# Varying a minibinder against a PadR domain protein

The target is the transcription regulator PadR N-terminal domain-containing protein from Deinococcus.

Target sequence: MARVPHTSPHTRAVLAALLAAYPAHRYGYDLSKQTELKSGTLYPILQRLHEQGYLVAEWEASPHAGKPPRHIYRLTEDGLRLAREQRGENQRLRLKGALA

Starting binder: PGEEEYLEENREEFEALLREMGVGLDEDEFARAMARAMVLAARGDYAEAFEVLLDAFEDQSEEDALDLAGNAFFLIMELLRRRRARR

Folding the sequences together gives this model.
Amino acid sequence: MARVPHTSPHTRAVLAALLAAYPAHRYGYDLSKQTELKSGTLYPILQRLHEQGYLVAEWEASPHAGKPPRHIYRLTEDGLRLAREQRGENQRLRLKGALA
Amino acid sequence: PGEEEYLEENREEFEALLREMGVGLDEDEFARAMARAMVLAARGDYAEAFEVLLDAFEDQSEEDALDLAGNAFFLIMELLRRRRARR
Repeated sequence: MARVPHTSPHTRAVLAALLAAYPAHRYGYDLSKQTELKSGTLYPILQRLHEQGYLVAEWEASPHAGKPPRHIYRLTEDGLRLAREQRGENQRLRLKGALA
Repeated sequence: PGEEEYLEENREEFEALLREMGVGLDEDEFARAMARAMVLAARGDYAEAFEVLLDAFEDQSEEDALDLAGNAFFLIMELLRRRRARR
């Protein structure tokens, strides 16, 4: 099986945003801003990546009084490997386009 | 299964999530919104499910509503996964 035979451009954007933060986590709102994806597109991707073992979704109590707790998201070891592979593929594709 | 079945099966977890989130919503109204979103999510209608969830948090800031709806969505998907595994 190819490493990522079915990643979409949206999924790659989400992976890139999580990779840029690694080893730190991100909130969903931050990911929405960074990827420019609406919640109805973003969260199904996050859930799918979590289900596949590529990210951790953990419950974090808010440090601010009166604010709700939030899920934090960060890459697992497998997710880190996947995200790096996707970054390398994008770099190769950019290089090919430049040589065209 | 329809909205009433999901509500009956999961009311306690929906209400527990609301209490954990600390948002001043009516428990029954929230649980019903969760059940409706769960029907939509089970069908794969995720954008519609998120509209229901975001509407439930409409009195919150945009940032908070997004995170709360995301939390609710993750619970819904976990409950659907458990339900499928019950066989």

Every structure and binding effect described here is predicted by computation, not measured.

## Round 1: L17F+G70M

The binder's Leu17, in helix 1, rests on target Trp59, while its Gly70, in helix 4, grazes target Tyr43. What happens when they grow into phenylalanine and methionine?

Result: A predicted loss, with no reliable model of the complex. Glycine may let helix 4 lie close to the target, but either mutation could be responsible.

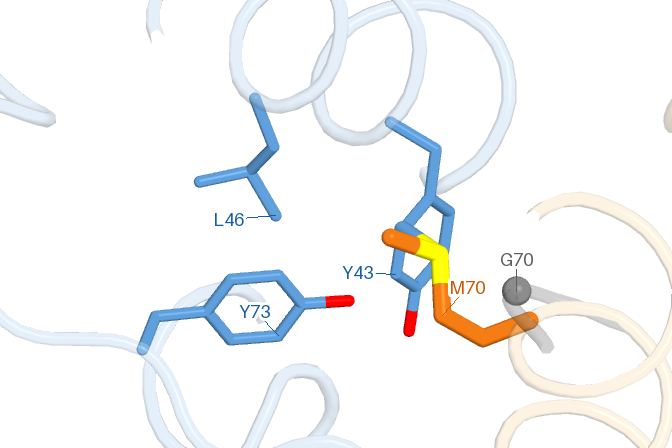
G70M near target Tyr43, Leu46 and Tyr73, with the old residue in gray, the new in orange and the target's in blue. In every panel, a dashed line is a polar contact in that particular model; some don't hold up in repeat predictions, and the text doesn't count them.

## Round 2: D67H

In binder helix 4, Asp67 lies against target Arg70 and forms a salt bridge with it. How does histidine fare in its place?

Result: Predicted binding is essentially unchanged, and the starting design stays. His67 touches the arginine without the salt bridge, so that charge pair seems dispensable.

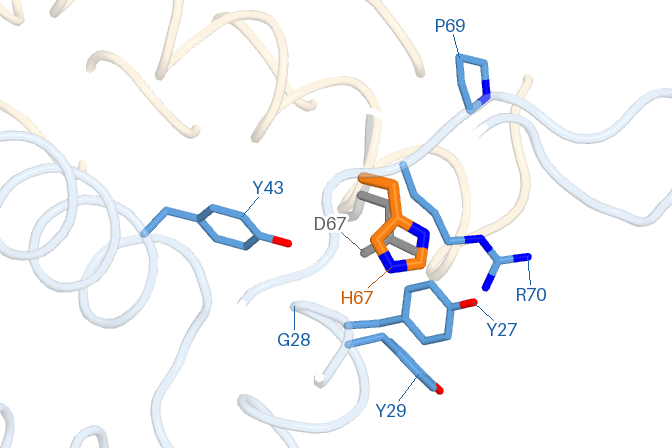
D67H beside target Tyr29, Pro69 and Arg70.

## Round 3: D67Y

What if the binder's Asp67, the partner of target Arg70, becomes tyrosine instead?

Result: Tyrosine brings a predicted loss, and the binder cannot be placed with confidence. Since histidine is tolerated, the larger ring is a likelier cause than the missing charge.

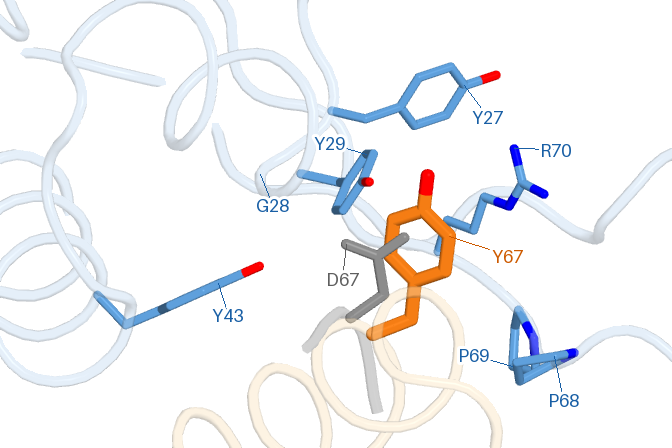
D67Y among target Tyr27, Tyr29, Pro68 and Arg70.

## Round 4: F74S

Phe74, in binder helix 4, sits among target Leu46, Gln47, His50, Ala57, His71 and Tyr73. What does a small, polar serine do here?

Result: The outcome is a predicted loss, without a dependable bound structure. Serine probably leaves empty a pocket that the phenyl ring fills.

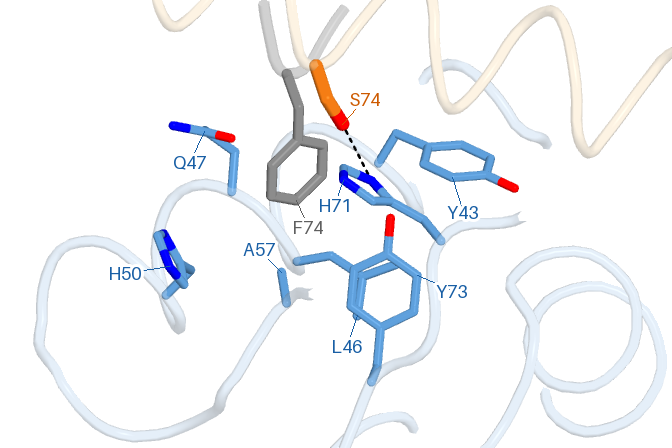
F74S with target Leu46, Gln47, His50, Ala57, His71 and Tyr73.

## Round 5: F73N

The binder's neighboring Phe73 covers target Tyr43, Pro44 and Gln47. How does asparagine compare?

Result: A predicted loss follows, and the binding geometry is uncertain. A short amide is presumably a poor substitute for a broad, nonpolar ring on this target helix.

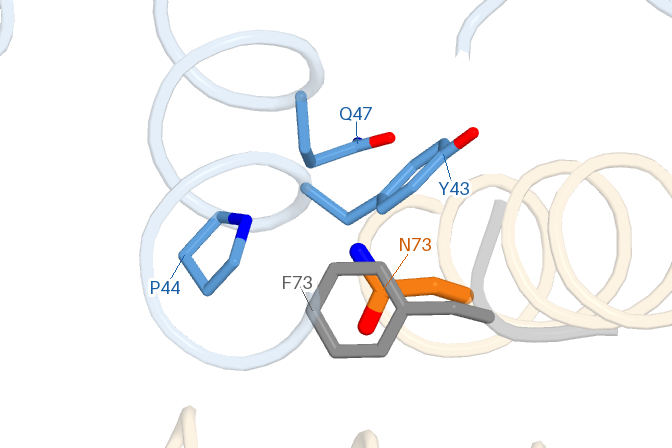
F73N facing target Tyr43, Pro44 and Gln47.

## Round 6: E63G+F74Q

Glu63, in binder helix 4, touches target Tyr29 and makes a salt bridge to target Arg70. What if it becomes glycine while the pocket-filling Phe74 becomes glutamine?

Result: The pair gives a predicted loss and no trustworthy arrangement of the chains. Losing the ring may be enough, as round 4 suggests, though glycine also removes a charge and can loosen a helix.

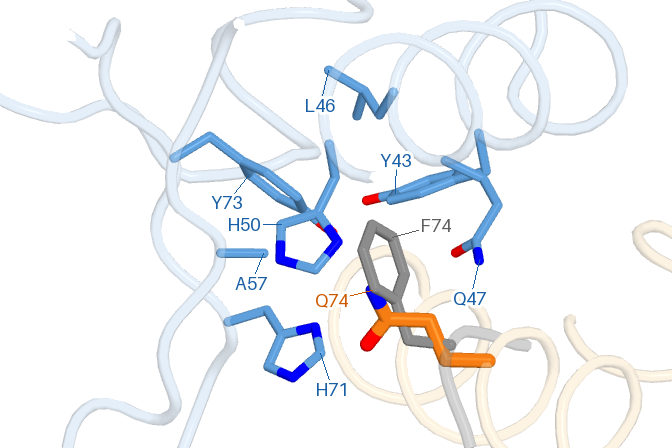
F74Q amid target Leu46, Gln47, His50 and Tyr73.

## Round 7: L17Y+G70I

Binder Leu17 meets target Trp59, and binder Gly70 just reaches target Tyr43. How do tyrosine at 17 and isoleucine at 70 fare?

Result: They produce a predicted loss, leaving the binder's placement unresolved. Crowding at position 70 would fit both this round and round 1, but neither separates it from the aromatic residue at 17.

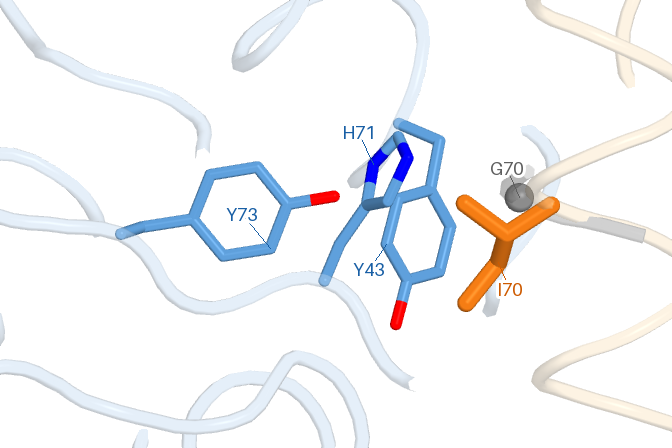
G70I near target Tyr43, His71 and Tyr73.

## Round 8: F50Y

From binder helix 3, Phe50 presses on target Ser39, Gly40 and Tyr43. What comes of adding a hydroxyl to make tyrosine?

Result: A predicted loss, with no convincing complex to inspect. The hydroxyl may lack room or a hydrogen-bond partner. The starting binder remains the best design so far.

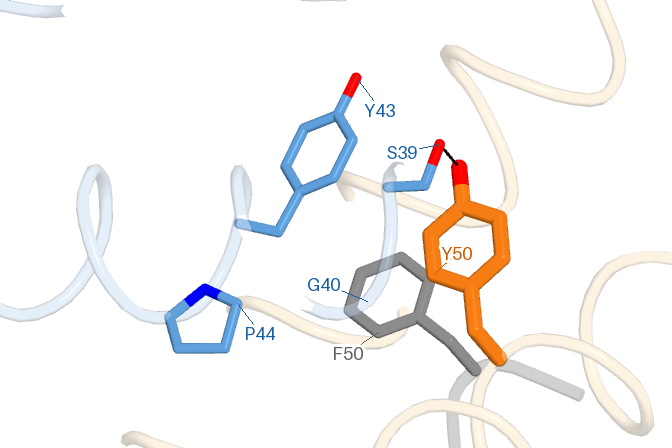
F50Y against target Ser39, Gly40, Tyr43 and Pro44.

## Round 9: E20R

Glu20, in binder helix 1, leans on target Trp59. What is the effect of reversing its charge with arginine?

Result: This is a predicted gain, and E20R is carried forward. Arg20 touches the same tryptophan, so the difference may lie in chemistry: a positive guanidinium group can interact favorably with an electron-rich indole ring.

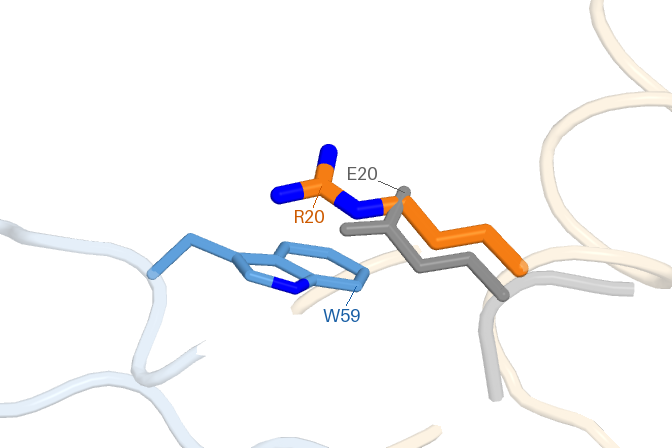
E20R beside target Trp59.

## Round 10: L66M

Leu66, in binder helix 4, nestles against target Tyr29, Ser39 and Tyr43. How does the longer, unbranched methionine compare?

Result: Methionine yields a predicted gain and joins the best design so far. It keeps those contacts and also reaches target Ser32, perhaps because a flexible chain fits the surface more closely. Elsewhere, binder Asn71 recovers a hydrogen bond to the backbone of target Pro69.

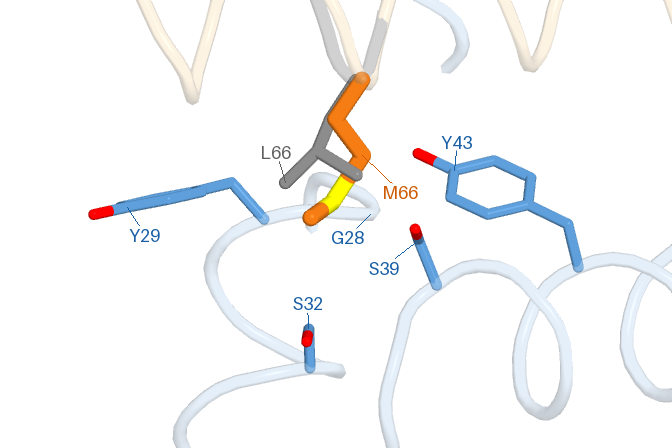
L66M among target Tyr29, Ser32, Ser39 and Tyr43.

## Round 11: F50M+N71A

Binder Phe50 lies on target Ser39, Gly40 and Tyr43. Asn71, in binder helix 4, touches target Trp59 and His71, hydrogen-bonding to that histidine and to the target's Pro69 backbone. What happens with methionine at 50 and alanine at 71?

Result: Together they give a predicted gain, and both are kept. Each retains its packing partners, though Ala71 gives up the hydrogen bonds. The backbone of binder Met66 gains a hydrogen bond to target Tyr43, while binder Asp67 stops packing against target Arg70. Helix 4 may settle more comfortably, but neither mutation can be credited alone.

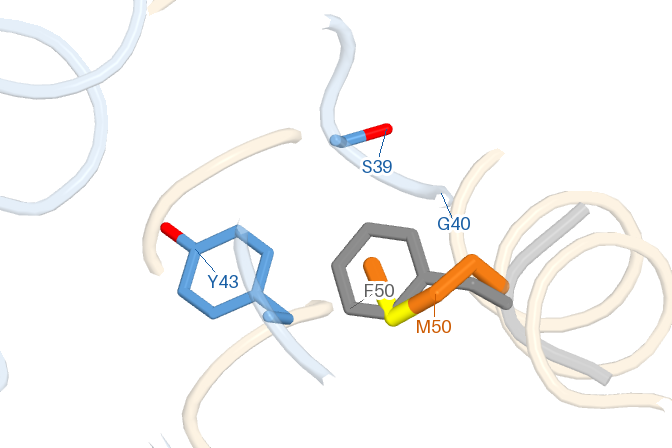
F50M against target Ser39, Gly40 and Tyr43.

## Round 12: L54F+R81K

Leu54, in binder helix 3, brushes target Ser39, and Arg81, in binder helix 4, forms a salt bridge with target Glu51. What do phenylalanine at 54 and lysine at 81 change?

Result: The prediction holds level, and neither is adopted. Neither new residue stays in contact with the target, suggesting that these positions are peripheral.

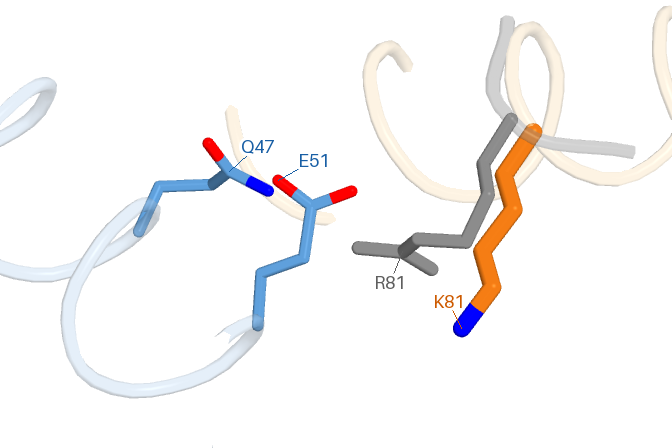
R81K near target Gln47 and Glu51.

## Round 13: D67E+A71I

Binder Asp67 now hydrogen-bonds to the backbone of target Tyr29 and pairs with target Arg70. Binder Ala71 touches target Trp59 and His71. What if they are enlarged to glutamate and isoleucine?

Result: There is no clear predicted gain or loss, so the pair is set aside. Glu67 bonds to the target backbone at Gly28 and Tyr29 and touches Arg70 without a salt bridge, while Ile71 adds target Pro69 and Arg70. Binder Asp64 gains a salt bridge to that arginine, and binder Arg81 loses its own. These shifts may offset one another.

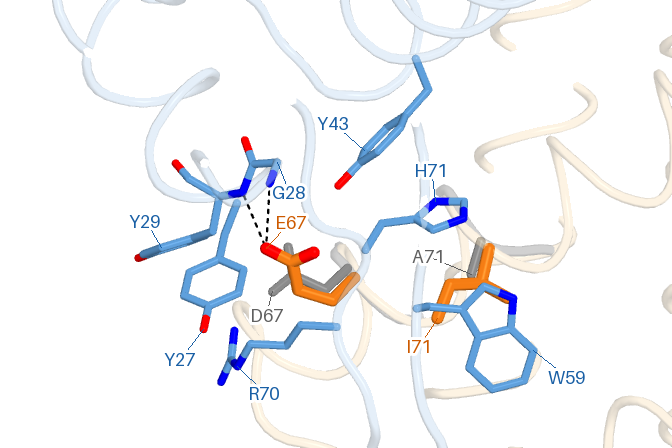
D67E+A71I with target Gly28, Tyr29, Trp59, Arg70 and His71.

## Round 14: R81K

What happens when lysine replaces binder Arg81, the partner of target Glu51, with no other mutation?

Result: Predicted binding stays about the same, and arginine is retained. Lys81 makes no lasting target contact, so the salt bridge appears to contribute little.

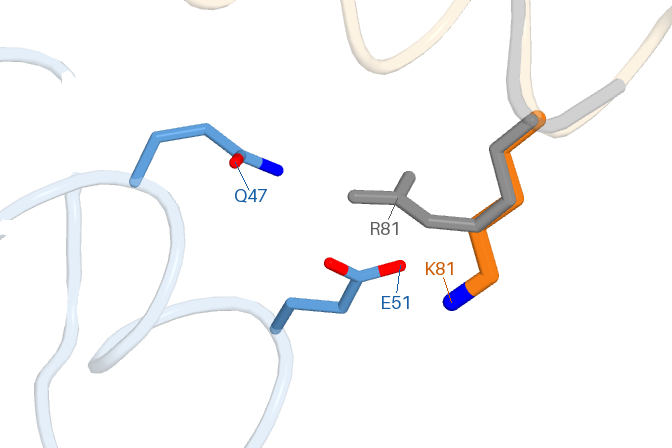
R81K alongside target Gln47 and Glu51.

## Round 15: A71L+R87Q

Binder Ala71 meets target Trp59 and His71, whereas Arg87, in the binder's tail, has no regular target partner. How do leucine at 71 and glutamine at 87 fare?

Result: A predicted gain makes this the best design so far. Leu71 adds target Pro69 and Arg70, while Gln87 stays unengaged. Binder Asp67 replaces Glu63 in packing against target Arg70, and binder Arg81 loses its salt bridge. Fuller packing by leucine is a plausible cause, but it is not tested alone. Isoleucine reaches the same residues in round 13, so contacts cannot fully explain the gain.

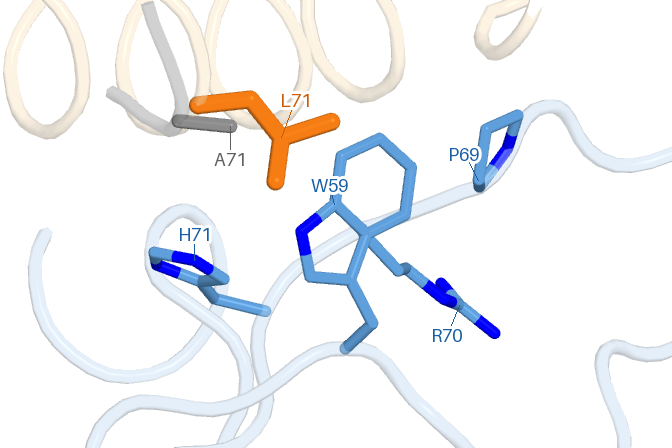
A71L among target Trp59, Pro69, Arg70 and His71.

## Round 16: R20E

Binder Arg20 rests on target Trp59. With the later mutations in place, what does a return to glutamate do?

Result: The predicted loss is large, so arginine stays. Glu20 only skims target Trp59 and Pro69, and binder Asp67 no longer packs against target Arg70. This supports the idea that a cation suits the tryptophan ring.

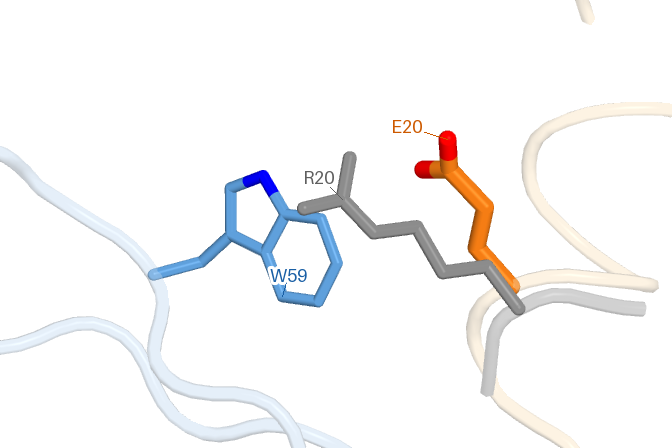
R20E beside target Trp59.

## Round 17: Y46F

Tyr46, in binder helix 3, lies over target Pro44. What comes of removing its hydroxyl to leave phenylalanine?

Result: Little changes in the prediction, and tyrosine is kept. Phe46 covers the same proline, so the ring probably supplies the useful contact.

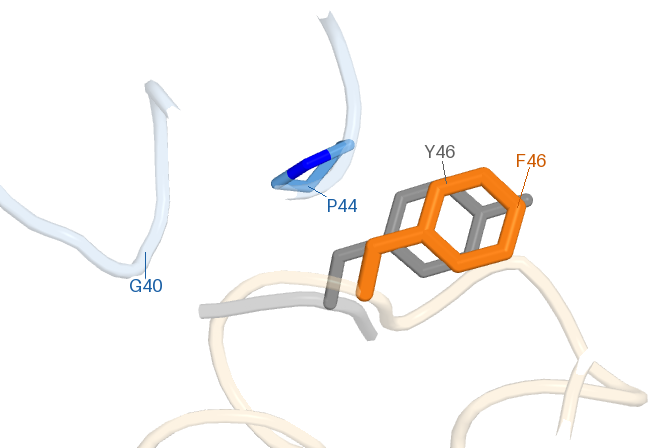
Y46F near target Gly40 and Pro44.

## Round 18: R20W+A47R

Binder Arg20 contacts target Trp59, and Ala47, in binder helix 3, sits against target Gly40. What follows from tryptophan at 20 and arginine at 47?

Result: A large predicted loss rules out the pair. Both keep their partners, with Trp20 adding target Pro69 and Arg47 hydrogen-bonding to target Thr41. However, binder Leu17, Asp67 and Leu71 lose interactions with target Trp59, Tyr29 and Arg70, respectively. The added bulk may disturb the fit, though the blame cannot be divided.

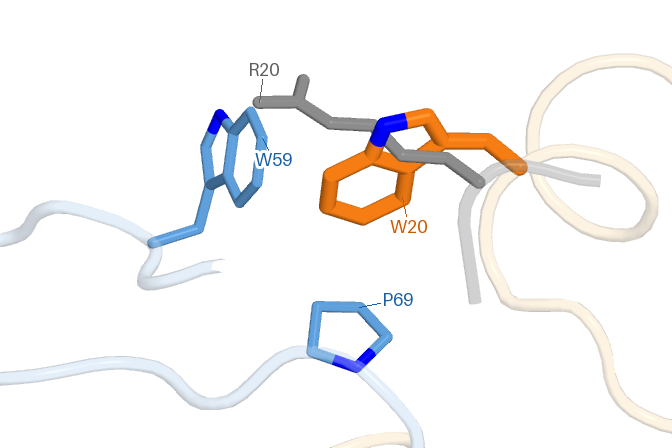
R20W beside target Trp59 and Pro69.

## Round 19: F74H

Binder Phe74 still occupies the pocket formed by target Leu46, Gln47, His50, Ala57, His71 and Tyr73. How does histidine, a smaller and more polar aromatic, compare?

Result: Histidine causes a large predicted loss and is not kept. It hydrogen-bonds to target Gln47 and Tyr73 but no longer touches Leu46, His50 or Ala57, and binder Phe73 loses contact with target Gln47. The polar bonds apparently cannot repay the lost packing.

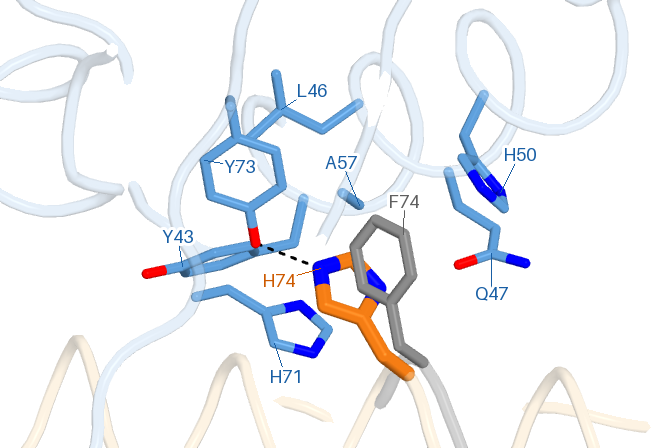
F74H with target Leu46, Gln47, His50, Ala57, His71 and Tyr73.

## The final design: E20R+F50M+L66M+N71L+R87Q

The best design overall comes from round 15, with a confidently modelled interface and a large predicted gain over the start.

Final binder: PGEEEYLEENREEFEALLRRMGVGLDEDEFARAMARAMVLAARGDYAEAMEVLLDAFEDQSEEDAMDLAGLAFFLIMELLRRRRARQ

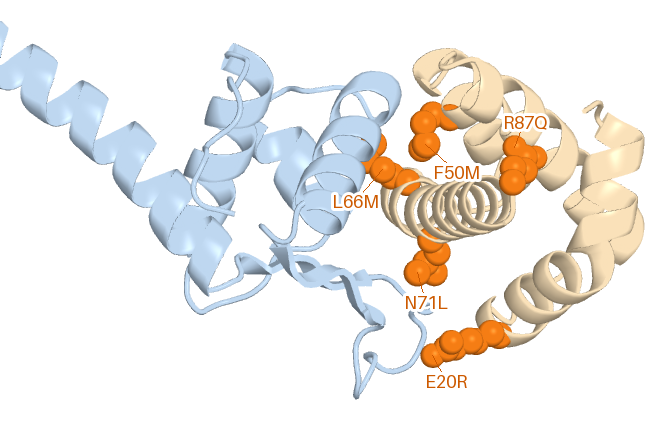
The final complex, with the target in pale blue, the binder in pale orange and side chains that differ from the start as orange spheres.

## What the predictions favor

Binder helix 4 carries most of the interface. The predictions favor phenylalanine at 73, over target Tyr43 and Pro44, and at 74, in the pocket beside target Leu46. They also favor flexible methionine at 66, reaching target Ser32. Leucine suits 71 near target Trp59, although it is tested only with a second mutation.

On binder helix 1, arginine at 20 is clearly preferred to glutamate against target Trp59, which binder Leu17 also touches. On helix 3, either tyrosine or phenylalanine serves at 46, and the best design places alanine at 47 and methionine at 50 against target Gly40. The salt bridges from binder positions 67 and 81 appear less important than this packing.

The predictions argue against smaller polar residues at binder positions 73 and 74, and against tyrosine at 50 or 67. Added bulk at 17 and 70, or at 20 and 47, is also disfavored, though only pairs support that warning. Overall, they favor a close, largely nonpolar fit over extra hydrogen bonds made at its expense.